The target is the ribonuclease P protein component from Xanthomonadales.

Target sequence: MAPATFPRAARLLTPRDFARLRNASRRIGTRHLTAEVAVRDTGGARLGLAVSRRVSKSAVHRNRIKRIARDSFRRHRGTLPAVDILVIARGSADHEDNPSLHAEFVRLWQRIAALNAADATGTMRD

Starting minibinder: SEEEDARIVEELLALLARLMEEFGKDNPDSPAYDDALDLYGYLAVEPKYNPSSAEEVADAIEEVIEIIEQYRAEVEAAEAAQ

In silico complex, binder last:
């Protein structure tokens, strides 16, 4: 079961919520994770997850990764700008222990915060 | 043709989205919906980088249907046991 403290306002919950990500997003990566990030007009950061059967055939393994992702996002959401984030786990994430995954998510949020700040000051970066 | 294949993929993704929206109205917090959304998110975004075949999207639709049917069977069994 997903944690009860992960509020609906902080989730990408419907296919419609992915519309911005399908068309106008930035890809950010870490060793074991990929994030698609799109600027929102209003509201706080929202999280969607893609920890599919391509990552692991084991639902237990996939739910472990998702639980860590949601817990980390909940703890760091206040530091993030108004963005929609889709986190896509790489297959290698399944081989990482809990402390390593937690650290990886912290690095991901930090990179997202840094990227969006740069975008806010200069949209024509070439 | 690549244009025709891309159109078929978009039609299949729209079908998947409709299926998920209908199921999600009554089951937004279910584990089944959560698993289906994982698959949708991947398929909705990844084609920008690695185009999916119509067969891959159709297989995903079948997978979502199986997830939903399994969940409904579990709920029905739990209710009958009460």
């Amino acid at each position: 079961m997903a944690p009860a403290t992960f509020p609906r306002a902080a989730r990408l919950l419907t296919p419609r919520d992915f519309a911005r990500l399908r068309n106008a997003s930035r890809r950010i990566g870490t060793r074991h994770l990929t994030a698609e990030v799109a600027v929102r007009d209003t509201g706080g950061a929202r999280l969607g997850l893609a920890v599919s059967r391509r990552v692991s055939k084991s639902a237990v393994h996939r739910n472990r990764i998702k639980r860590i992702a949601r817990d980390s996002f909940r703890r760091h959401r206040g530091t993030l700008p108004a963005v929609d984030i889709l986190v896509i786990a790489r297959g290698s994430a399944d081989h990482e222990d809990n402390p390593s995954l937690h650290a990886e998510f912290v690095r991901l949020w930090q990179r997202i915060a840094a990227l969006n700040a740069a975008d806010a000051t200069g949209t024509m970066r070439d | 043709s690549e244009e025709e294949d891309a159109r078929i993929v978009e039609e299949l993704l729209a079908l998947l989205a409709r299926l998920m929206e209908e199921f999600g109205k009554d089951n937004p917090d279910s584990p089944a919906y959560d698993d289906a959304l994982d698959l949708y998110g991947y398929l909705a975004v990844e084609p920008k980088y690695n185009p999916s075949s119509a067969e891959e999207v159709a297989d995903a639709i079948e997978e979502v249907i199986e997830i939903i049917e399994q969940y409904r069977a579990e709920v029905e069994a739990a209710e009958a046991a009460q």

All structures and outcomes here come from computation, and none has been measured at the bench.

The first variant changes the binder's Y to W at position 33, A to Q at 44 and Y to E at 49. Y33 hydrogen-bonds to the backbone of target L13, A44 rests against target R22, and Y49 lies on target R27 while hydrogen-bonding to E36. The combination is predicted to be strongly deleterious, so the starting design remains the reference. No reliable binding pose emerges, though losing both tyrosine hydroxyls may be part of the problem.

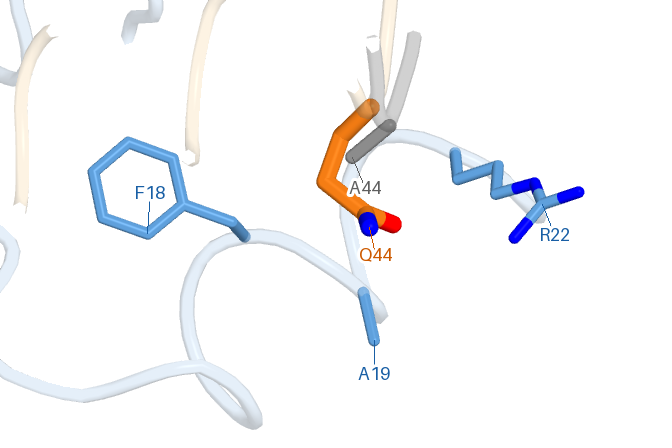
A to Q at binder position 44 near target F18, A19 and R22, with the old side chain gray, the new one orange and target residues blue. Here and below, any dashes link polar atoms that lie close in one sampled model; the text follows the consensus of the predictions, so the two can differ.

Next come E to D at position 10, D to Y at 34 and L to A at 37. The old acids form salt bridges, E10 with target R22 and D34 with K66 and R70, while L37 touches target L13 and F18. Predicted affinity is much higher, and this becomes the reference. D10 makes no lasting contact, Y34 lies against target R11 and L13, and A37 keeps L13. The pose shifts, and binder D38 gains a hydrogen bond to the backbone of target L49. Perhaps the smaller residue at 37 lets the helix settle while the ring at 34 adds contact surface.

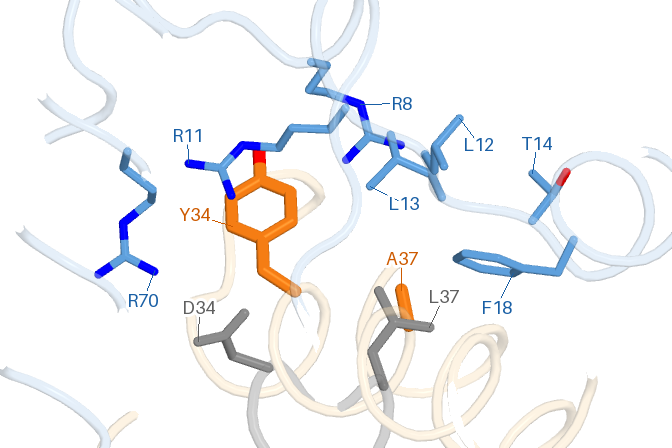
L to A at 37 and D to Y at 34, with target R11, L13, F18 and R70.

A to L at position 37 is then paired with E to R at 46. A37 touches target L13, and E46 bridges to target R27 and contacts I88. The calculation strongly disfavors the pair. L37 regains target F18, but R46 has no steady partner. Putting a positive charge where an acid paired with arginine is a plausible cause, as is the restored bulk at 37.

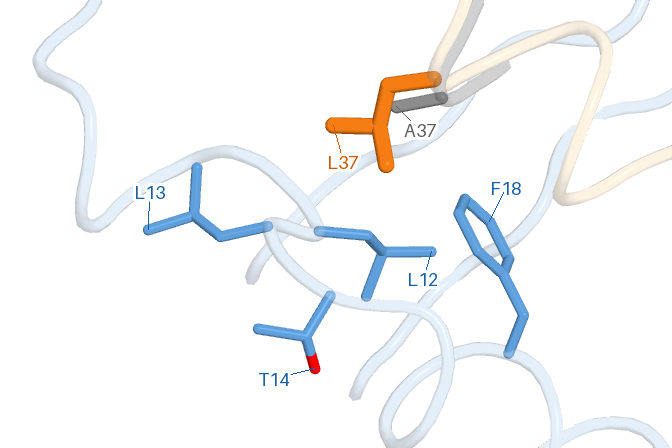
A to L at 37, with target L13 and F18.

Another variant has L to E at position 15, A to I at 44 and S to T at 52. Only A44 engages the target, through a backbone hydrogen bond to R22. Predicted affinity is lower. I44 leans on target F18 and R22, while E15 and T52 make no stable contact. The branched side chain may disturb the close approach to R22, and a charge at 15 could affect the binder's own fold.

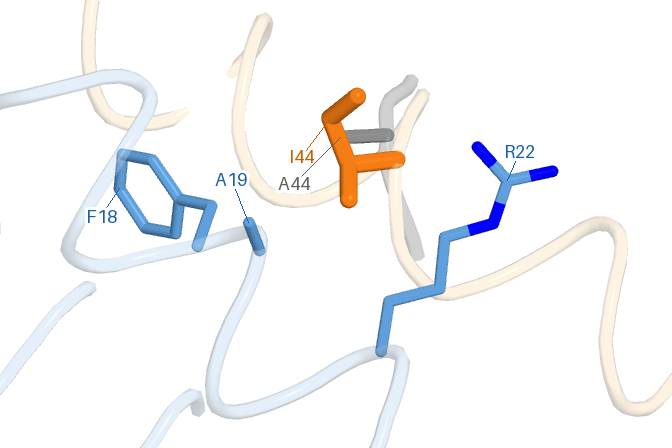
A to I at 44, with target F18, A19 and R22.

The next replacements are D to N at position 5, G to S at 24, V to I at 45 and E to D at 56. D5 and G24 have no steady target contact, V45 sits against target R22, E36 and L86, and E56 bridges to target R54. This set is predicted to be beneficial and is carried forward. I45 additionally reaches target L21, D56 keeps the salt bridge, and N5 and S24 remain unengaged. Better filling of the patch around L21 and L86 is a reasonable explanation, although isoleucine is not tested alone.

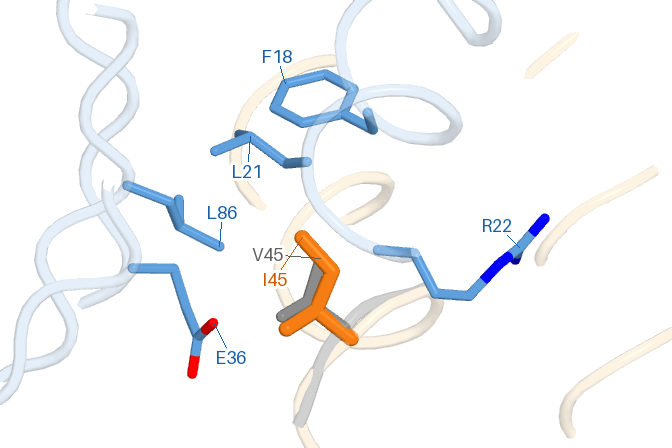
V to I at 45, with target L21, R22, E36 and L86.

Y to S at position 34 comes with Y to W at 40. Y34 covers target R11 and L13, and Y40 covers P15 and F18. Predicted affinity drops sharply. S34 only grazes target R11 and R70, whereas W40 keeps the old contacts and adds R22. The missing ring at 34 is the more obvious suspect, but tryptophan may also fit poorly.

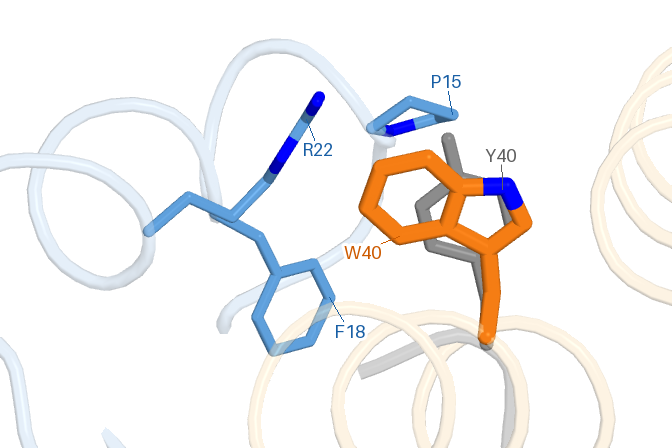
Y to W at 40, with target P15, F18 and R22.

Now take I to W at position 45 and S to F at 53. I45 fills the patch at target L21 and L86, and binder S53 brushes target R54. The result is predicted to be strongly deleterious. W45 contacts target R22 and E36 but loses both leucines, F53 finds no partner, and the salt bridge from binder E46 to target R27 disappears. The indole is probably too large for this site.

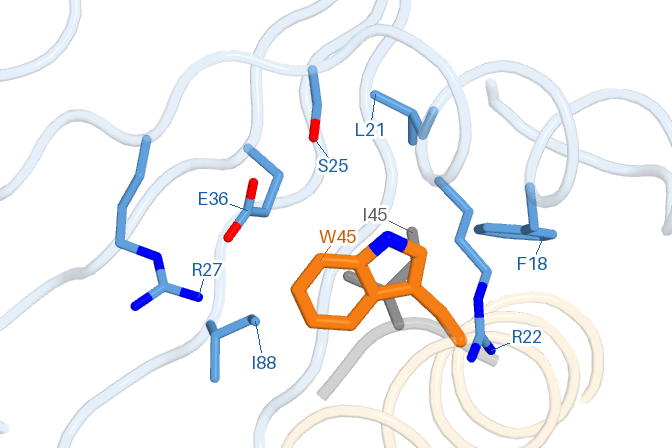
I to W at 45, with target L21, R22, R27 and E36.

A further variant combines Y to L at position 33, I to M at 45 and E to R at 62. Y33 bonds to the backbone of target L13, I45 occupies its leucine patch, and E62 lies along target R53. The calculation disfavors it. M45 preserves the isoleucine's contacts, but L33 only skims target R8 and L13, and R62 places a positive charge beside target R53. The lost hydrogen bond and charge repulsion could both contribute.

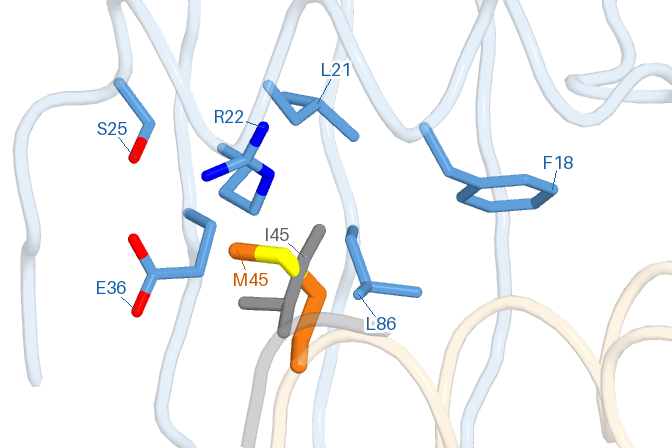
I to M at 45, with target L21, R22, E36 and L86.

Then come D to E at position 35, D to N at 56 and E to F at 62. These acids meet target K66, R54 and R53, respectively. Predicted affinity is much lower. E35 retains its salt bridge, but N56 hardly reaches R54 and F62 loses touch with the target. Removing negative charge opposite this basic loop likely hurts.

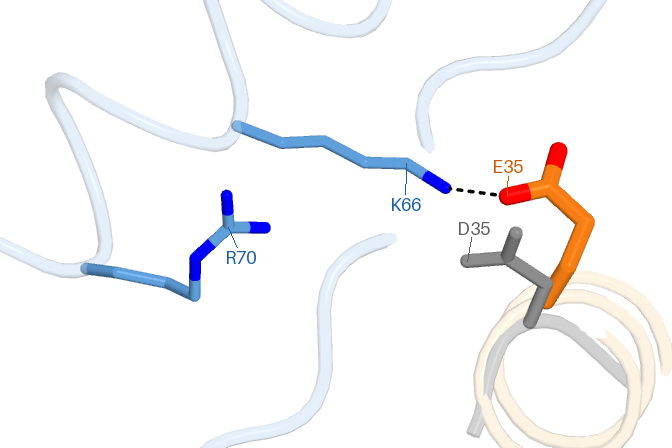
D to E at 35, with target K66 and R70.

Y to M at position 33 is tried with S to D at 53. Y33 both touches and hydrogen-bonds to target L13, while binder S53 is at the edge of target R54. This is strongly disfavored by the calculation. M33 still touches L13 but cannot supply the hydroxyl's bond, and D53 remains marginal. Binder E46 also loses target R27. Hydrophobic contact alone seems insufficient at 33.

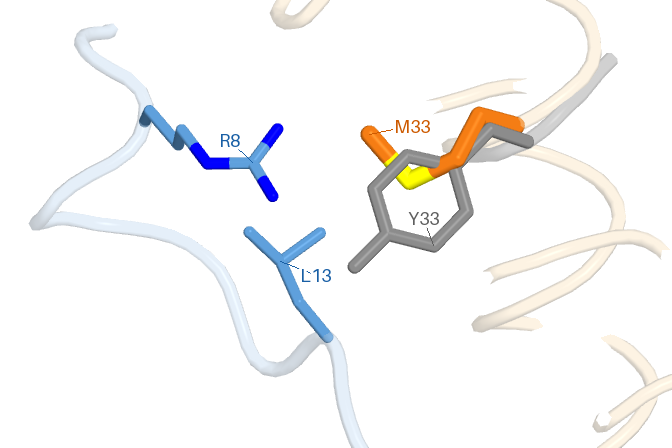
Y to M at 33, with target R8 and L13.

The following variant has Y to N at position 34, A to D at 37, G to E at 41 and N to H at 50. Y34 and A37 both meet target L13, G41 lies just off target F18 and L86, and N50 grazes target R27. The predicted effect is severely deleterious, and the model cannot place the binder with confidence. Acids at 37 and 41 would face hydrophobic surface, where shedding their water is costly.

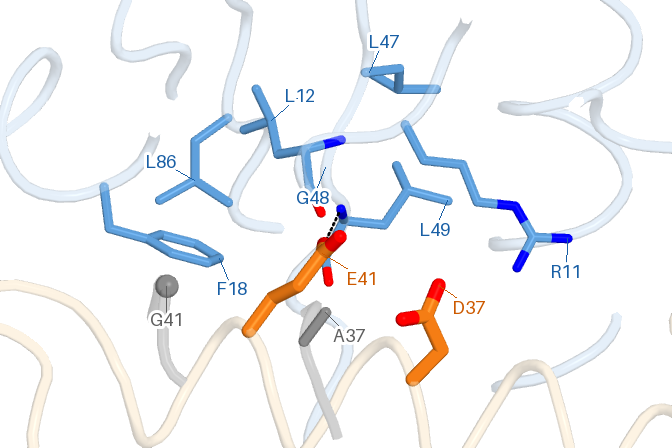
G to E at 41 and A to D at 37, with target L12, F18, L49 and L86.

Next are Y to F at position 34 and S to F at 52. Y34 rests on target R11 and L13, and binder S52 has no regular partner. Predicted affinity is higher, making this the new reference. F34 keeps those contacts and adds target R8, while F52 stays unengaged. The ring, rather than its hydroxyl, appears to matter at 34, though an indirect effect from 52 is possible.

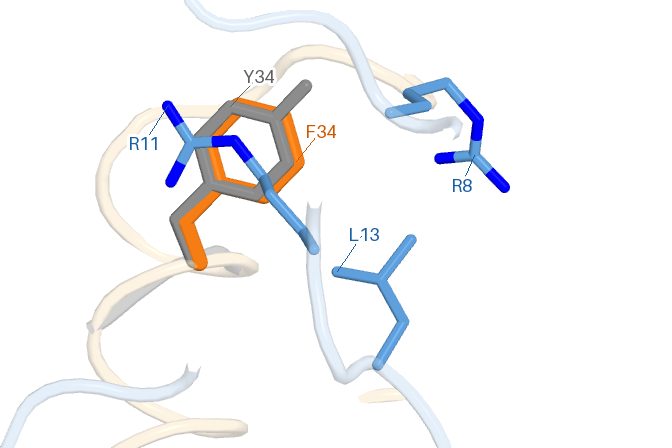
Y to F at 34, with target R8, R11 and L13.

F to L at position 34 is combined with Y to L at 42 and Y to H at 49. F34 spans target R8, R11 and L13, Y42 covers target A50, S52 and I88, and Y49 engages target R27 and E36. The set is predicted to be deleterious. L34 keeps only R11 and L42 loses S52, while H49 hydrogen-bonds to both R27 and E36. The leucines probably cover less surface than the rings did.

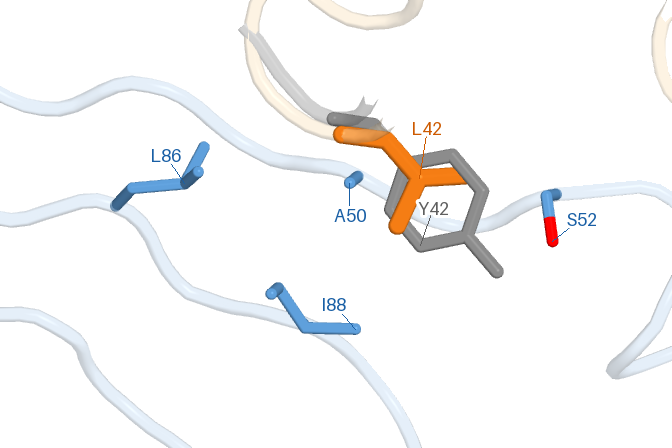
Y to L at 42, with target A50, S52 and I88.

Another set is M to I at position 20, G to V at 41 and Y to M at 42. M20 touches target T14 and P15, G41 sits near target F18 and L86, and Y42 lies over target A50, S52 and I88. Predicted affinity falls steeply, with no trustworthy pose to inspect. As with glutamate earlier, a side chain at 41 may simply lack room.

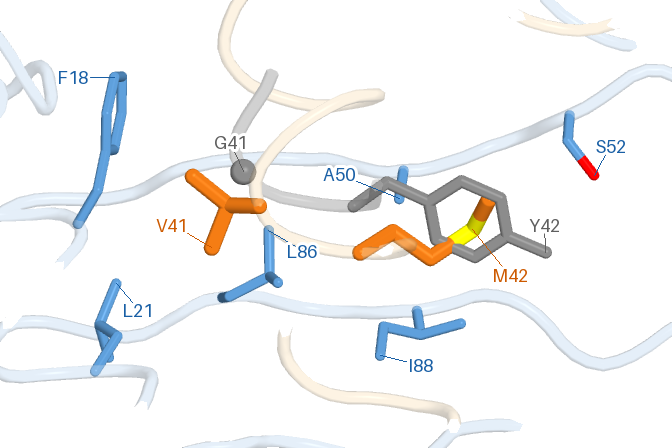
Y to M at 42 and G to V at 41, with target F18, A50, L86 and I88.

Consider Y to D at position 33, F to P at 34, D to V at 38 and E to S at 63. Y33, D38 and E63 hydrogen-bond to the target backbone at L13, L49 and R53, respectively, and F34 covers target R8, R11 and L13. The calculation strongly disfavors this variant and gives no dependable pose. The side chains making those bonds are gone, and proline may distort the helix.

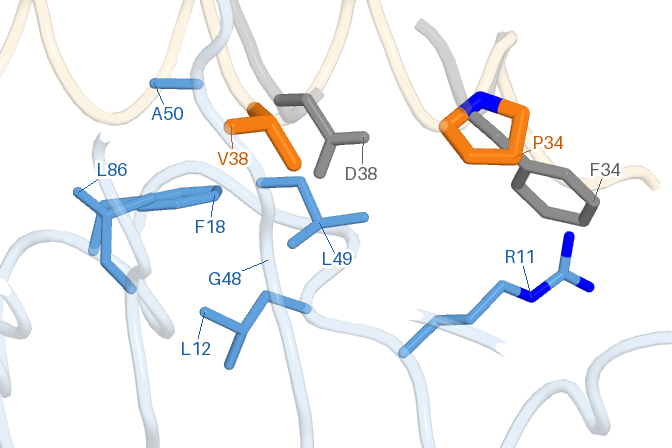
D to V at 38 and F to P at 34, with target R11, L12, L49 and A50.

A to V at position 37 comes with Y to V at 42, E to Y at 63 and E to Y at 66. A37 touches target L13, Y42 covers target A50, S52 and I88, E63 holds the backbone of target R53, and E66 bridges to target R53 and R62. Predicted affinity is far lower. V37 adds F18, V42 loses I88, Y63 scarcely reaches R62, and Y66 makes no stable contact. Binder D38 also loses its bond to target L49. Lost charge pairing and crowding at 37 are both plausible causes.

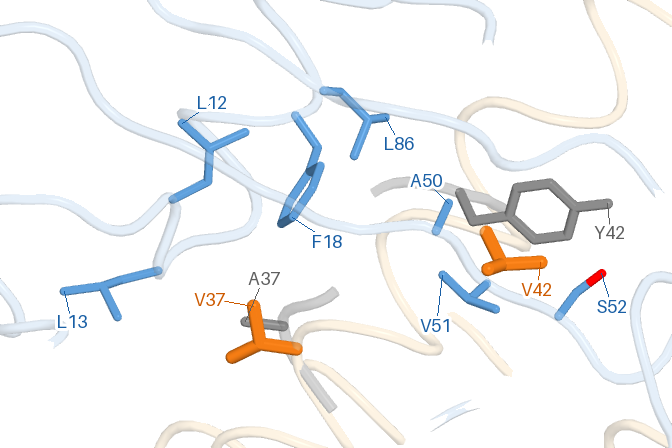
Y to V at 42 and A to V at 37, with target L13, F18, A50 and S52.

The best design overall is the reference containing F34 and F52, with much higher predicted affinity than the start. It also retains N5, D10, S24, A37, I45 and D56.

Final sequence: SEEENARIVDELLALLARLMEEFSKDNPDSPAYFDAADLYGYLAIEPKYNPFSAEDVADAIEEVIEIIEQYRAEVEAAEAAQ

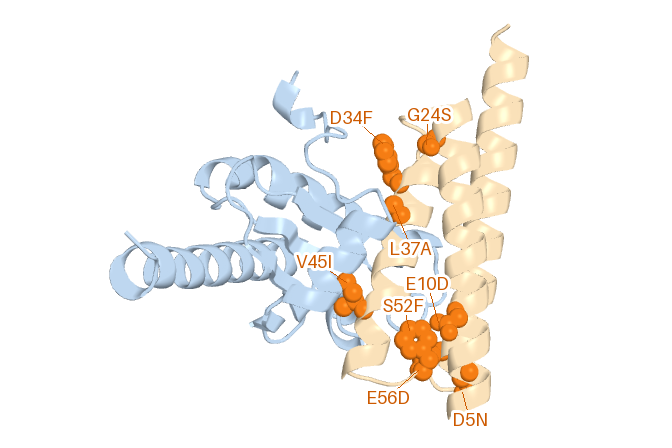
The final complex, with the target pale blue, the binder pale orange and side chains that differ from the start shown as orange spheres.

Since every variant combines replacements, the preferences at single positions are inferences. The predictions favor an interface centered on the binder's second helix, with tyrosine at 33 bonding to the backbone of target L13 and an aromatic ring at 34 against target R8, R11 and L13. They favor small residues at 37 and 41, aspartate at 38 for the backbone of target L49, and a medium-sized hydrophobe such as isoleucine at 45 for target L21 and L86. Tyrosines at 40, 42 and 49 cover the neighboring surface.

Around this core, the predictions favor acids: 35 facing target K66, 46 facing R27, and 55, 56, 59, 62, 63 and 66 facing R53, R54, K57 and R62. They disfavor neutralizing or reversing these charges, trading the interface rings for smaller side chains, adding bulk or charge at 37 and 41, and putting a residue as large as tryptophan at 45.